Designing a minibinder against Agrococcus quinol monooxygenase YgiN

Target YgiN sequence: MTDSTAPDGSNPDVTGTDATSTDAPGSDASSTDAPLVVTAIFRPAEGKREQVLAAMQRVIPRVHEEEGCNLYAIQEAEDGTIAMIEHWDSAATLDAHGAAAPVADFNVELEGLLASPVEVTRYTPIPMGDARKGVVLP

Starting binder: QAYLAFLRALYKVDKDLLYFFSYTLYMYRKNPGKMSLEERAEAIARRLEEFIKEKGLEEIEVSLETVKEALENYNFGI

Modelled complex:
């Protein structure tokens, strides 16, 4: 995490091939970093629920192949809001995801489908109680 | 949502443009330094214009207002 500026936008590490196949299996430097949980709240525009789900169906398998992705799963509320709940090994793996091709493609596919911007929040887990029940994903 | 239409336009022309733009948006959002929104949008626009020129696709117009909208509203981390 020593990258304090955006030094070189002409050398992106996010050409679509890296997003779907891991490039550095031996560099698990994030094993000492705290994991992160994310919620992303999608509100489909009227009549667009199935199109939002279709976009998610296309992108979710690609995200599941990303290094450090332990959970990337959707839930639907009674009012039709869709919550993505995610778990990442570290800030570094989540940052790589945010800069990766699947997220870019997802943004394109969502054009015109949402009633409001996606509400994305990062969380640091606070383990409590039982080791399995008191933390999102071991 | 003019920035989403722009993302689609980049995608249709060359996916590398979309991925470069999205990566650059992310980097300037993550590491803004002491730059204002306007300054970041100008830097992003310049980098994207340089990349477009490098690829020989100069017919693509980059609007500063669209880049500002993208920097504020791109769905990061989804």

The site is a mostly helical stretch of the target from Leu94 to Glu111, plus neighbouring strand and loop residues. Binder helix 1 meets target Val108 and Glu111, helix 2 runs along target Asp95 to Val108, and the C-terminal loop reaches target Phe42, Phe106 and Val118. None of these binders has been made or assayed; all structures and outcomes are computed.

1. N75E and G77F change the binder's tail, where Asn75 hydrogen-bonds to target Asn107 and the Val118 backbone, and Gly77 only grazes the surface. Carrying both, the binder is predicted to bind about as well as the start, which remains the current lead. Glu75 keeps just its backbone hydrogen bond and meets target Val120, while Phe77 rests on target Leu94 and Gly98. A loss and a gain may cancel.

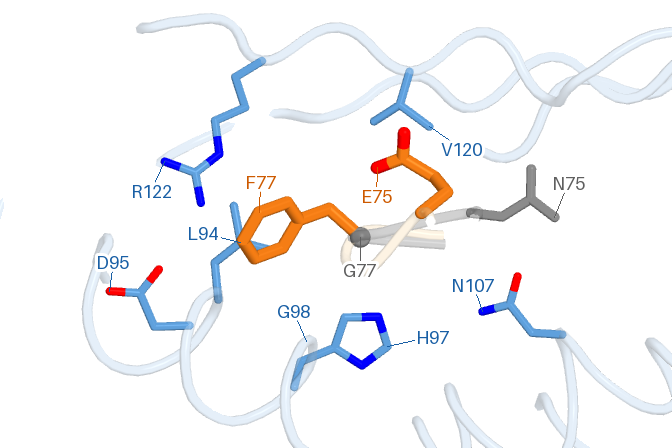
N75E and G77F near target Leu94, Gly98, Asn107 and Val120, with old side chains gray, new ones orange and target residues blue. Only one of the repeated predictions is pictured each time, with dashes for its possible hydrogen bonds; only those that persist from model to model count as bonds in the text.

2. F20S and I78S replace Phe20, which has no lasting target contact, and Ile78, which nestles against target Phe42, Phe106 and Val118. Once they are introduced, the predicted interaction weakens sharply. No reliable pose emerges. Putting serine against that hydrophobic patch is a plausible cause, though F20S may also disturb the binder's fold.

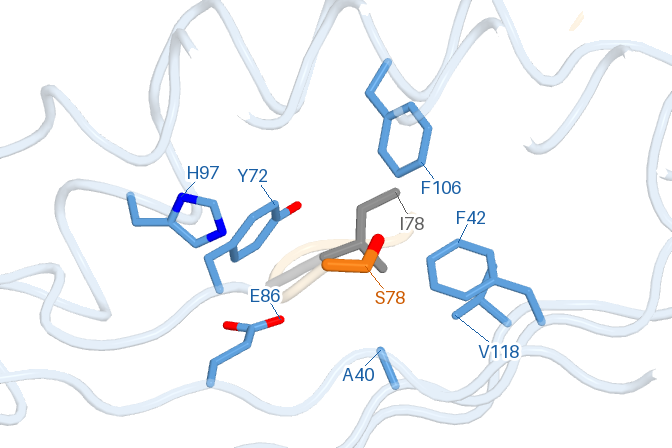
I78S among target Phe42, Tyr72, Phe106 and Val118.

3. L4M alters a helix 1 leucine lying against target Glu111. Binding-wise, this mutant is predicted to be greatly improved, and it becomes the current lead. Met4 still touches Glu111, but the binder repositions, bringing its Tyr11 onto target Asp105 and Glu109. Flexible, unbranched methionine may permit better seating.

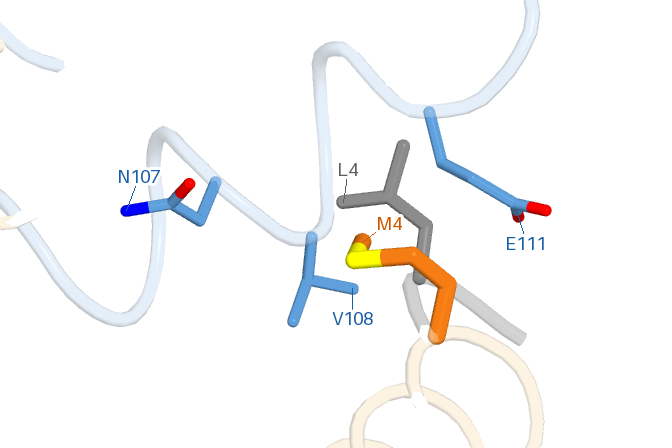
L4M beside target Asn107, Val108 and Glu111.

4. E69D shortens a helix 4 glutamate with no regular target partner. Predicted affinity goes down, so the lead stands. Asp69 has no partner either, but binder Tyr11 leaves target Asp105 and Glu109, suggesting an indirect effect.

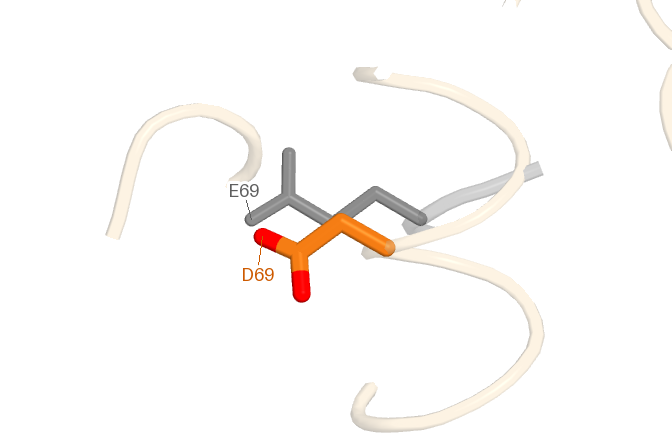
E69D, with no target residue near enough to draw.

5. G77N adds a side chain where the tail glycine skims target Glu86 and Val120. The short version: likely much worse binding. Asn77 meets target Leu94, the pose moves, and binder Tyr11 again loses target Asp105 and Glu109. Since phenylalanine is tolerated here in mutant 1, a polar amide beside leucine seems a better explanation than size alone.

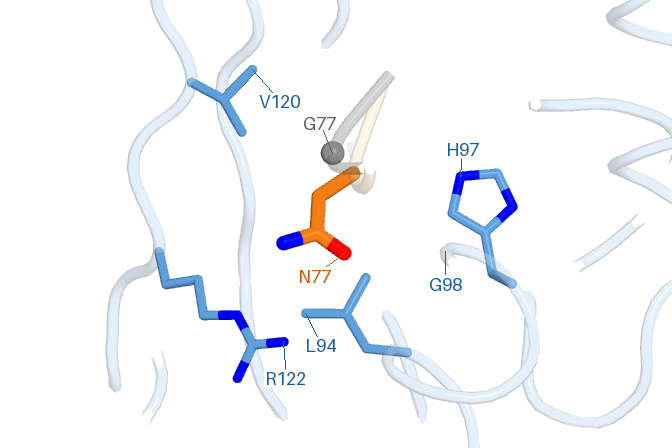
G77N near target Leu94, His97 and Val120.

6. L18V and F76L shrink helix 2 Leu18, which covers target Ala104 and Val108, and tail Phe76, which lies on target Gly98. With both, the modelled interaction is far weaker than the current lead's. The binder cannot be placed with confidence. Smaller side chains may fail to reach these surfaces, but either substitution could be responsible.

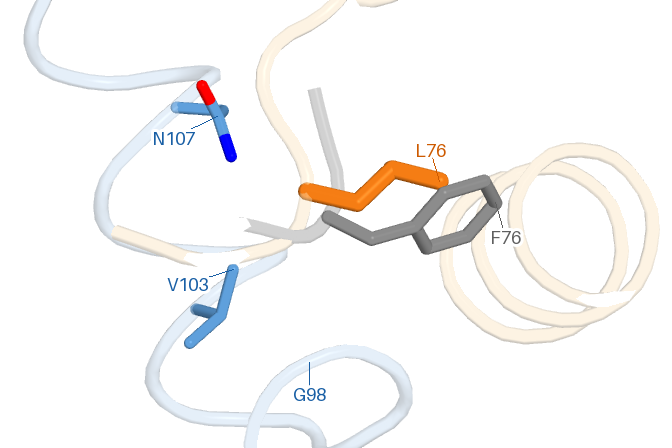
F76L with target Gly98, Val103 and Asn107.

7. S22A and Y23A sit in helix 2, where Ser22 brushes target Ala99 and Ala104 and Tyr23 hydrogen-bonds to target Asp3. Once both are in, the computed interaction strengthens, making this the current lead. In the adjusted pose, Ala22 sits on target Ala104, binder Met4 and Leu7 reach target Val108, and binder Tyr11 loses contacts. Small, helix-favoring alanines probably allow a closer fit, although their separate contributions are unknown.

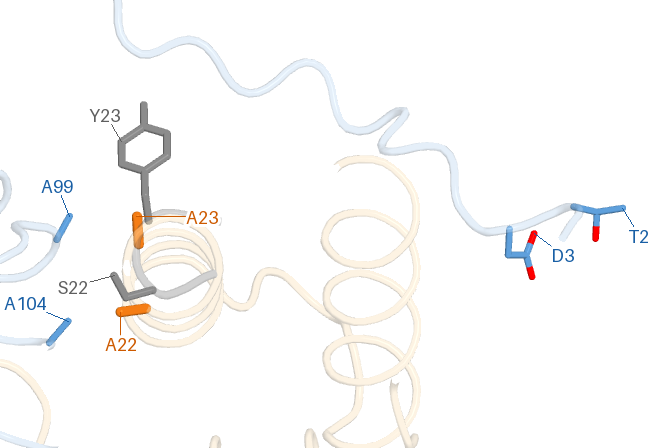
S22A and Y23A near target Asp3, Ala99 and Ala104.

8. L57R changes a binder loop residue without a stable target contact, and Y74V removes a tail ring resting on target Asn107. In binding terms, the mutant is predicted to be badly impaired. Val74 hardly reaches Asn107, and binder Met4, Leu7 and Ala22 lose their recently gained packing. Valine may be too short, though Arg57 could contribute.

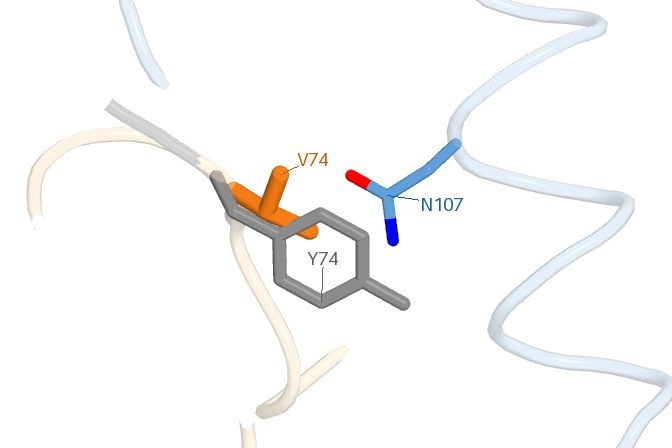
Y74V beside target Asn107, with the old binder overlaid on the new pose.

9. T24K puts a charge at a helix 2 position that does not consistently touch the target. Expected affinity drops. Lys24 finds no partner, and the binder shifts, restoring its Tyr11 contacts at the expense of packing by Met4, Leu7 and Ala22. That trade suggests the Tyr11 contacts are the less valuable set.

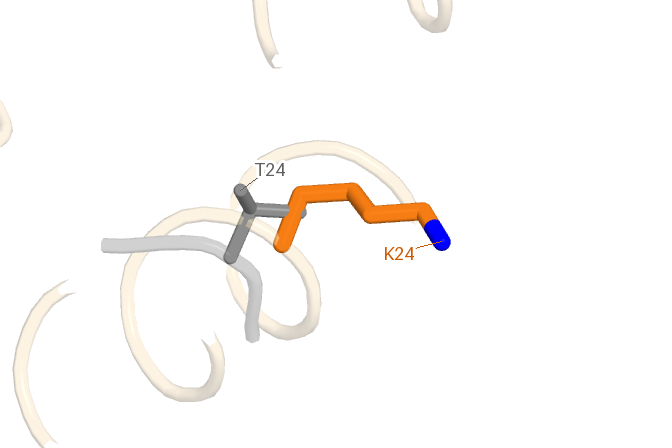
T24K, with no target residue within drawing range.

10. L7M and E61K replace helix 1 Leu7, which presses on target Val108, and loop Glu61, which lacks a target partner. In short, expect much worse binding. Met7 only brushes Val108, and hydrogen bonds from binder Tyr26 to target Arg122 and from the binder Asn75 side chain to target Asn107 disappear. Leucine's shape may fit better, but the charge reversal clouds the comparison.

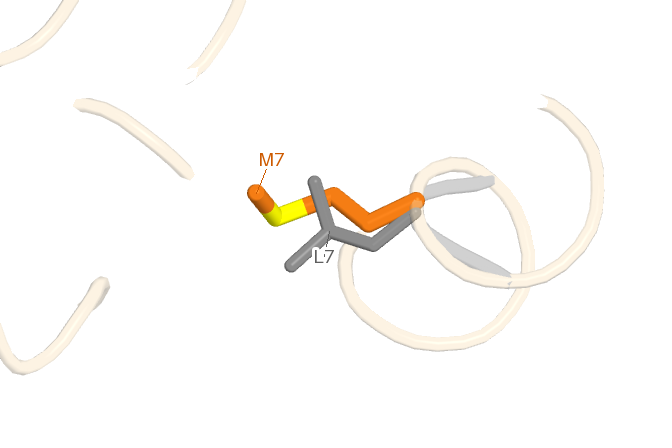
L7M, with the old binder overlaid on the new pose and no target residue close enough to show.

11. R8K and Y11A both alter helix 1, where Arg8 forms a salt bridge with target Glu111 and Tyr11 now scarcely meets target Asp105. Carrying the pair, the binder has a stronger predicted interaction and takes over as the current lead. Lys8 keeps the salt bridge and also lies against target Val108, while Ala11 makes no lasting contact. Lysine's hydrocarbon stem may suit that valine, or shedding an underused ring may help.

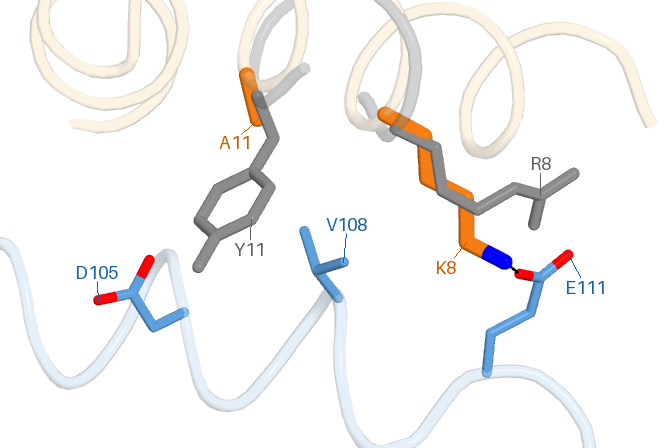
R8K and Y11A facing target Asp105, Val108 and Glu111.

12. I78V trims the binder's last residue, whose side chain contacts target Phe42, Phe106 and Val118 and whose backbone hydrogen-bonds to target Tyr72 and His97. With valine in place, the modelled interaction weakens greatly. Val78 keeps the hydrophobic partners, but the pose changes and the His97 bond goes. Isoleucine's extra carbon probably both fills space and positions the backbone.

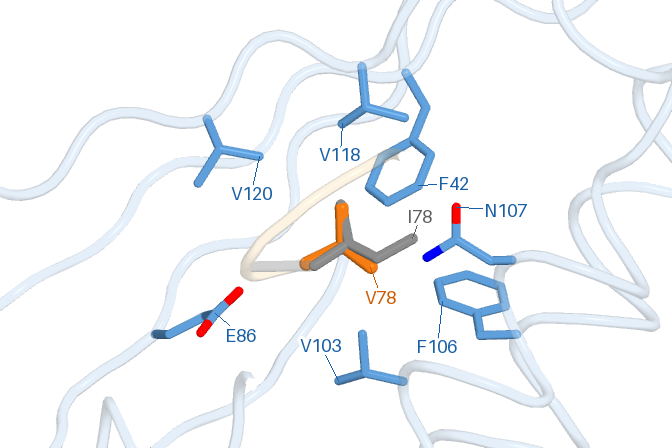
I78V among target Phe42, Phe106 and Val118.

13. K30V and G33P replace helix 2 Lys30, salt-bridged to target Asp95, and a loop glycine with no regular target contact. Predicted binding is impaired. Val30 barely reaches Asp95 and cannot pair with its charge, a likely cost, though proline may also strain the loop.

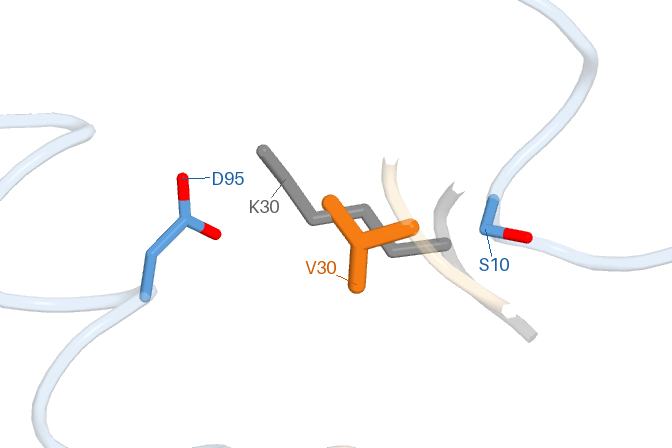
K30V near target Asp95 and Ser10.

14. N75E comes alone this time, replacing the tail asparagine bonded to target Asn107 and the Val118 backbone. Computed affinity falls steeply. Glu75 retains only its backbone bond to Asn107 and moves onto target Val120. Unlike asparagine, a charged glutamate side chain cannot donate hydrogen bonds, which may explain the loss. Phe77 may have compensated in mutant 1, although the surrounding sequence also differs.

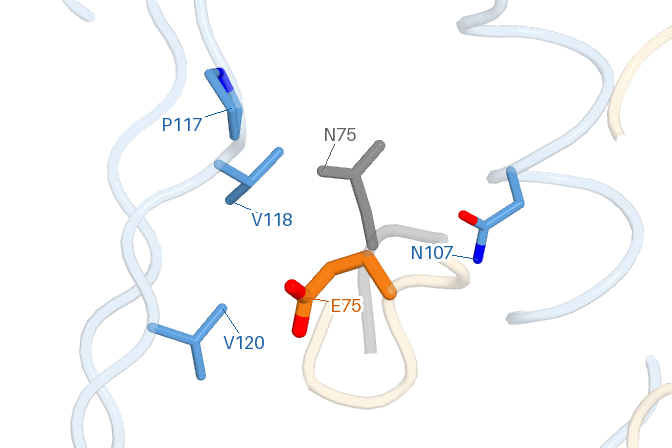
N75E with target Asn107, Pro117, Val118 and Val120.

15. Y19V and A23W change helix 2, where Tyr19 spans target Ala101, Ala104 and Asp105, hydrogen-bonding to the last, and Ala23 grazes target Ala99. The short version: likely far worse binding. There is no dependable pose to inspect. Losing the tyrosine's ring and hydroxyl could matter, as could wedging tryptophan into a tight approach.

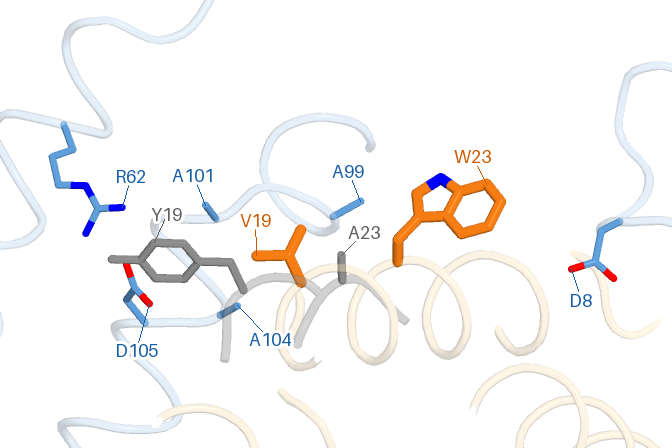
Y19V and A23W near target Ala99, Ala101, Ala104 and Asp105.

16. A23V enlarges the alanine beside target Ala99, and Y74F removes the hydroxyl from the ring on target Asn107. With these, the predicted interaction is far weaker than the current lead's. Val23 still only grazes Ala99, and Phe74 contacts target Ala104 and Asn107, while binder Ala22 comes off Ala104. Either the branched valine or the missing hydroxyl could unsettle the pose.

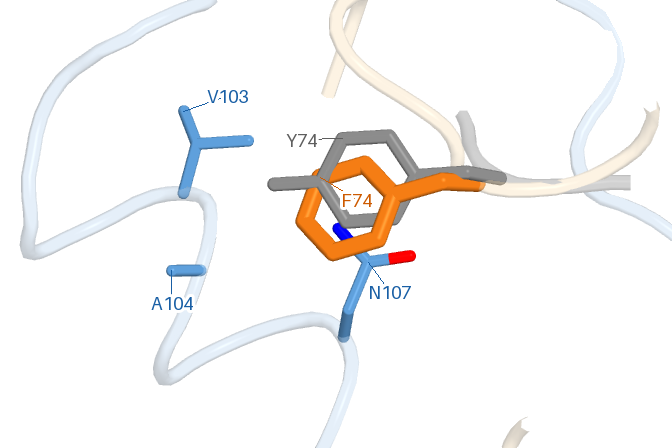
Y74F near target Val103, Ala104 and Asn107, with the old binder overlaid on the new pose.

17. Y74Q changes only the tail tyrosine lying on target Asn107. Once glutamine is introduced, the computed interaction weakens markedly. Gln74 still contacts Asn107, yet binder Met4 and Leu7 leave target Val108, and binder Ala22 leaves target Ala104. Tyrosine apparently helps seat the whole binder in a way that simply touching Asn107 does not.

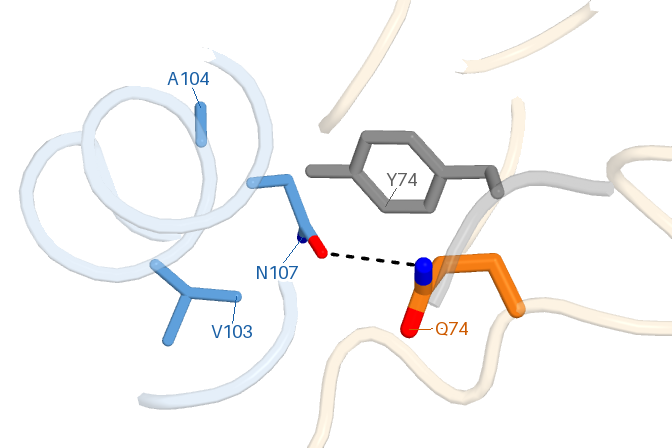
Y74Q beside target Val103, Ala104 and Asn107.

18. Y74S and G77F replace that same tyrosine and the tail glycine, which lightly touches target Glu86, His97, Val103 and Val120. For binding, the prediction is severe impairment. Ser74 loses touch with the target, Phe77 lies on target Gly98, and the same helix contacts vanish. A ring at 77 does not appear to replace one at 74.

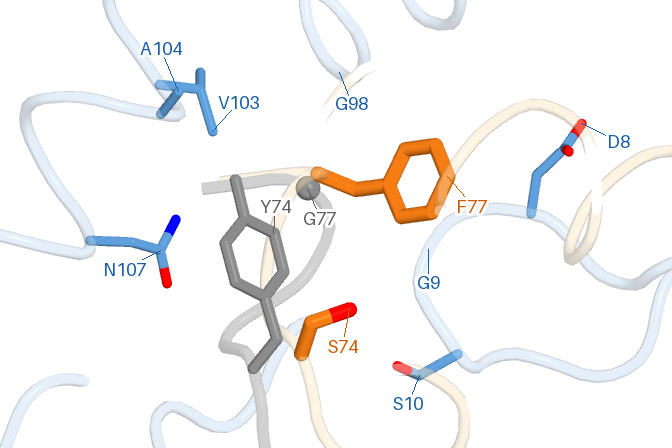
Y74S and G77F near target Gly98, Val103, Ala104 and Asn107.

19. L7V and Y74N shorten the binder residues resting on target Val108 and Asn107, respectively. Predicted affinity is down by a wide margin. Both new side chains only skim their partners, and the binder moves. Lost reach is a reasonable explanation at either position.

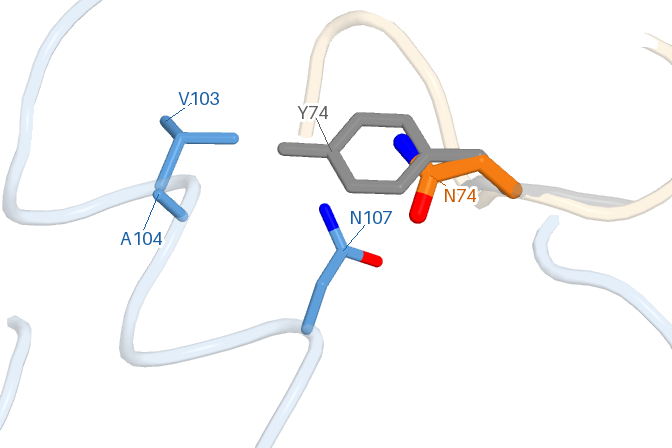
Y74N with target Val103, Ala104 and Asn107.

The best design overall is mutant 11, which carries L4M, R8K, Y11A, S22A and Y23A. Its interface is modelled with confidence, and it is predicted to bind far better than the start.

Final binder: QAYMAFLKALAKVDKDLLYFFAATLYMYRKNPGKMSLEERAEAIARRLEEFIKEKGLEEIEVSLETVKEALENYNFGI

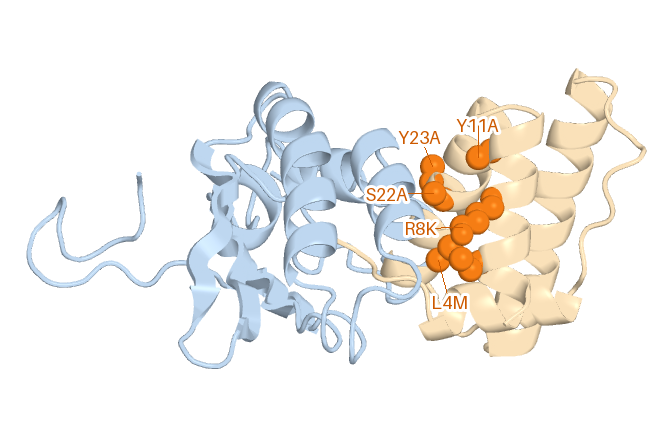
The whole final complex, with the target pale blue, the binder pale orange and side chains that differ from the start as orange spheres.

For this target, the predictions favor a precisely fitted binder tail: Ile78 against target Phe42, Phe106 and Val118, Asn75 hydrogen-bonding to target Asn107 and Val118, and Tyr74 on target Asn107. Along the helices, they favor nonpolar packing over target Ala104 and Val108 from binder Met4, Leu7, Leu18 and Ala22, with a small residue at 23. Binder Tyr19 and Tyr26 combine ring packing with hydrogen bonds, the former to target Asp105 and the latter to Asp95 and Arg122. Binder Lys8, Lys15 and Lys30 supply positive charges for target Glu111, Asp105 and Asp95, respectively.

The clearest interface changes to avoid, on these predictions, are valine at binder position 78, glutamate alone at 75, asparagine at 77 and loss of tyrosine at 74. Bulk at 23 and shorter side chains at 7, 18, 19, 30 or 76 also look unfavorable, though that evidence comes only from paired substitutions. Even positions without a target partner, such as 24 and 69, deserve care, since changing them can lower predicted binding too.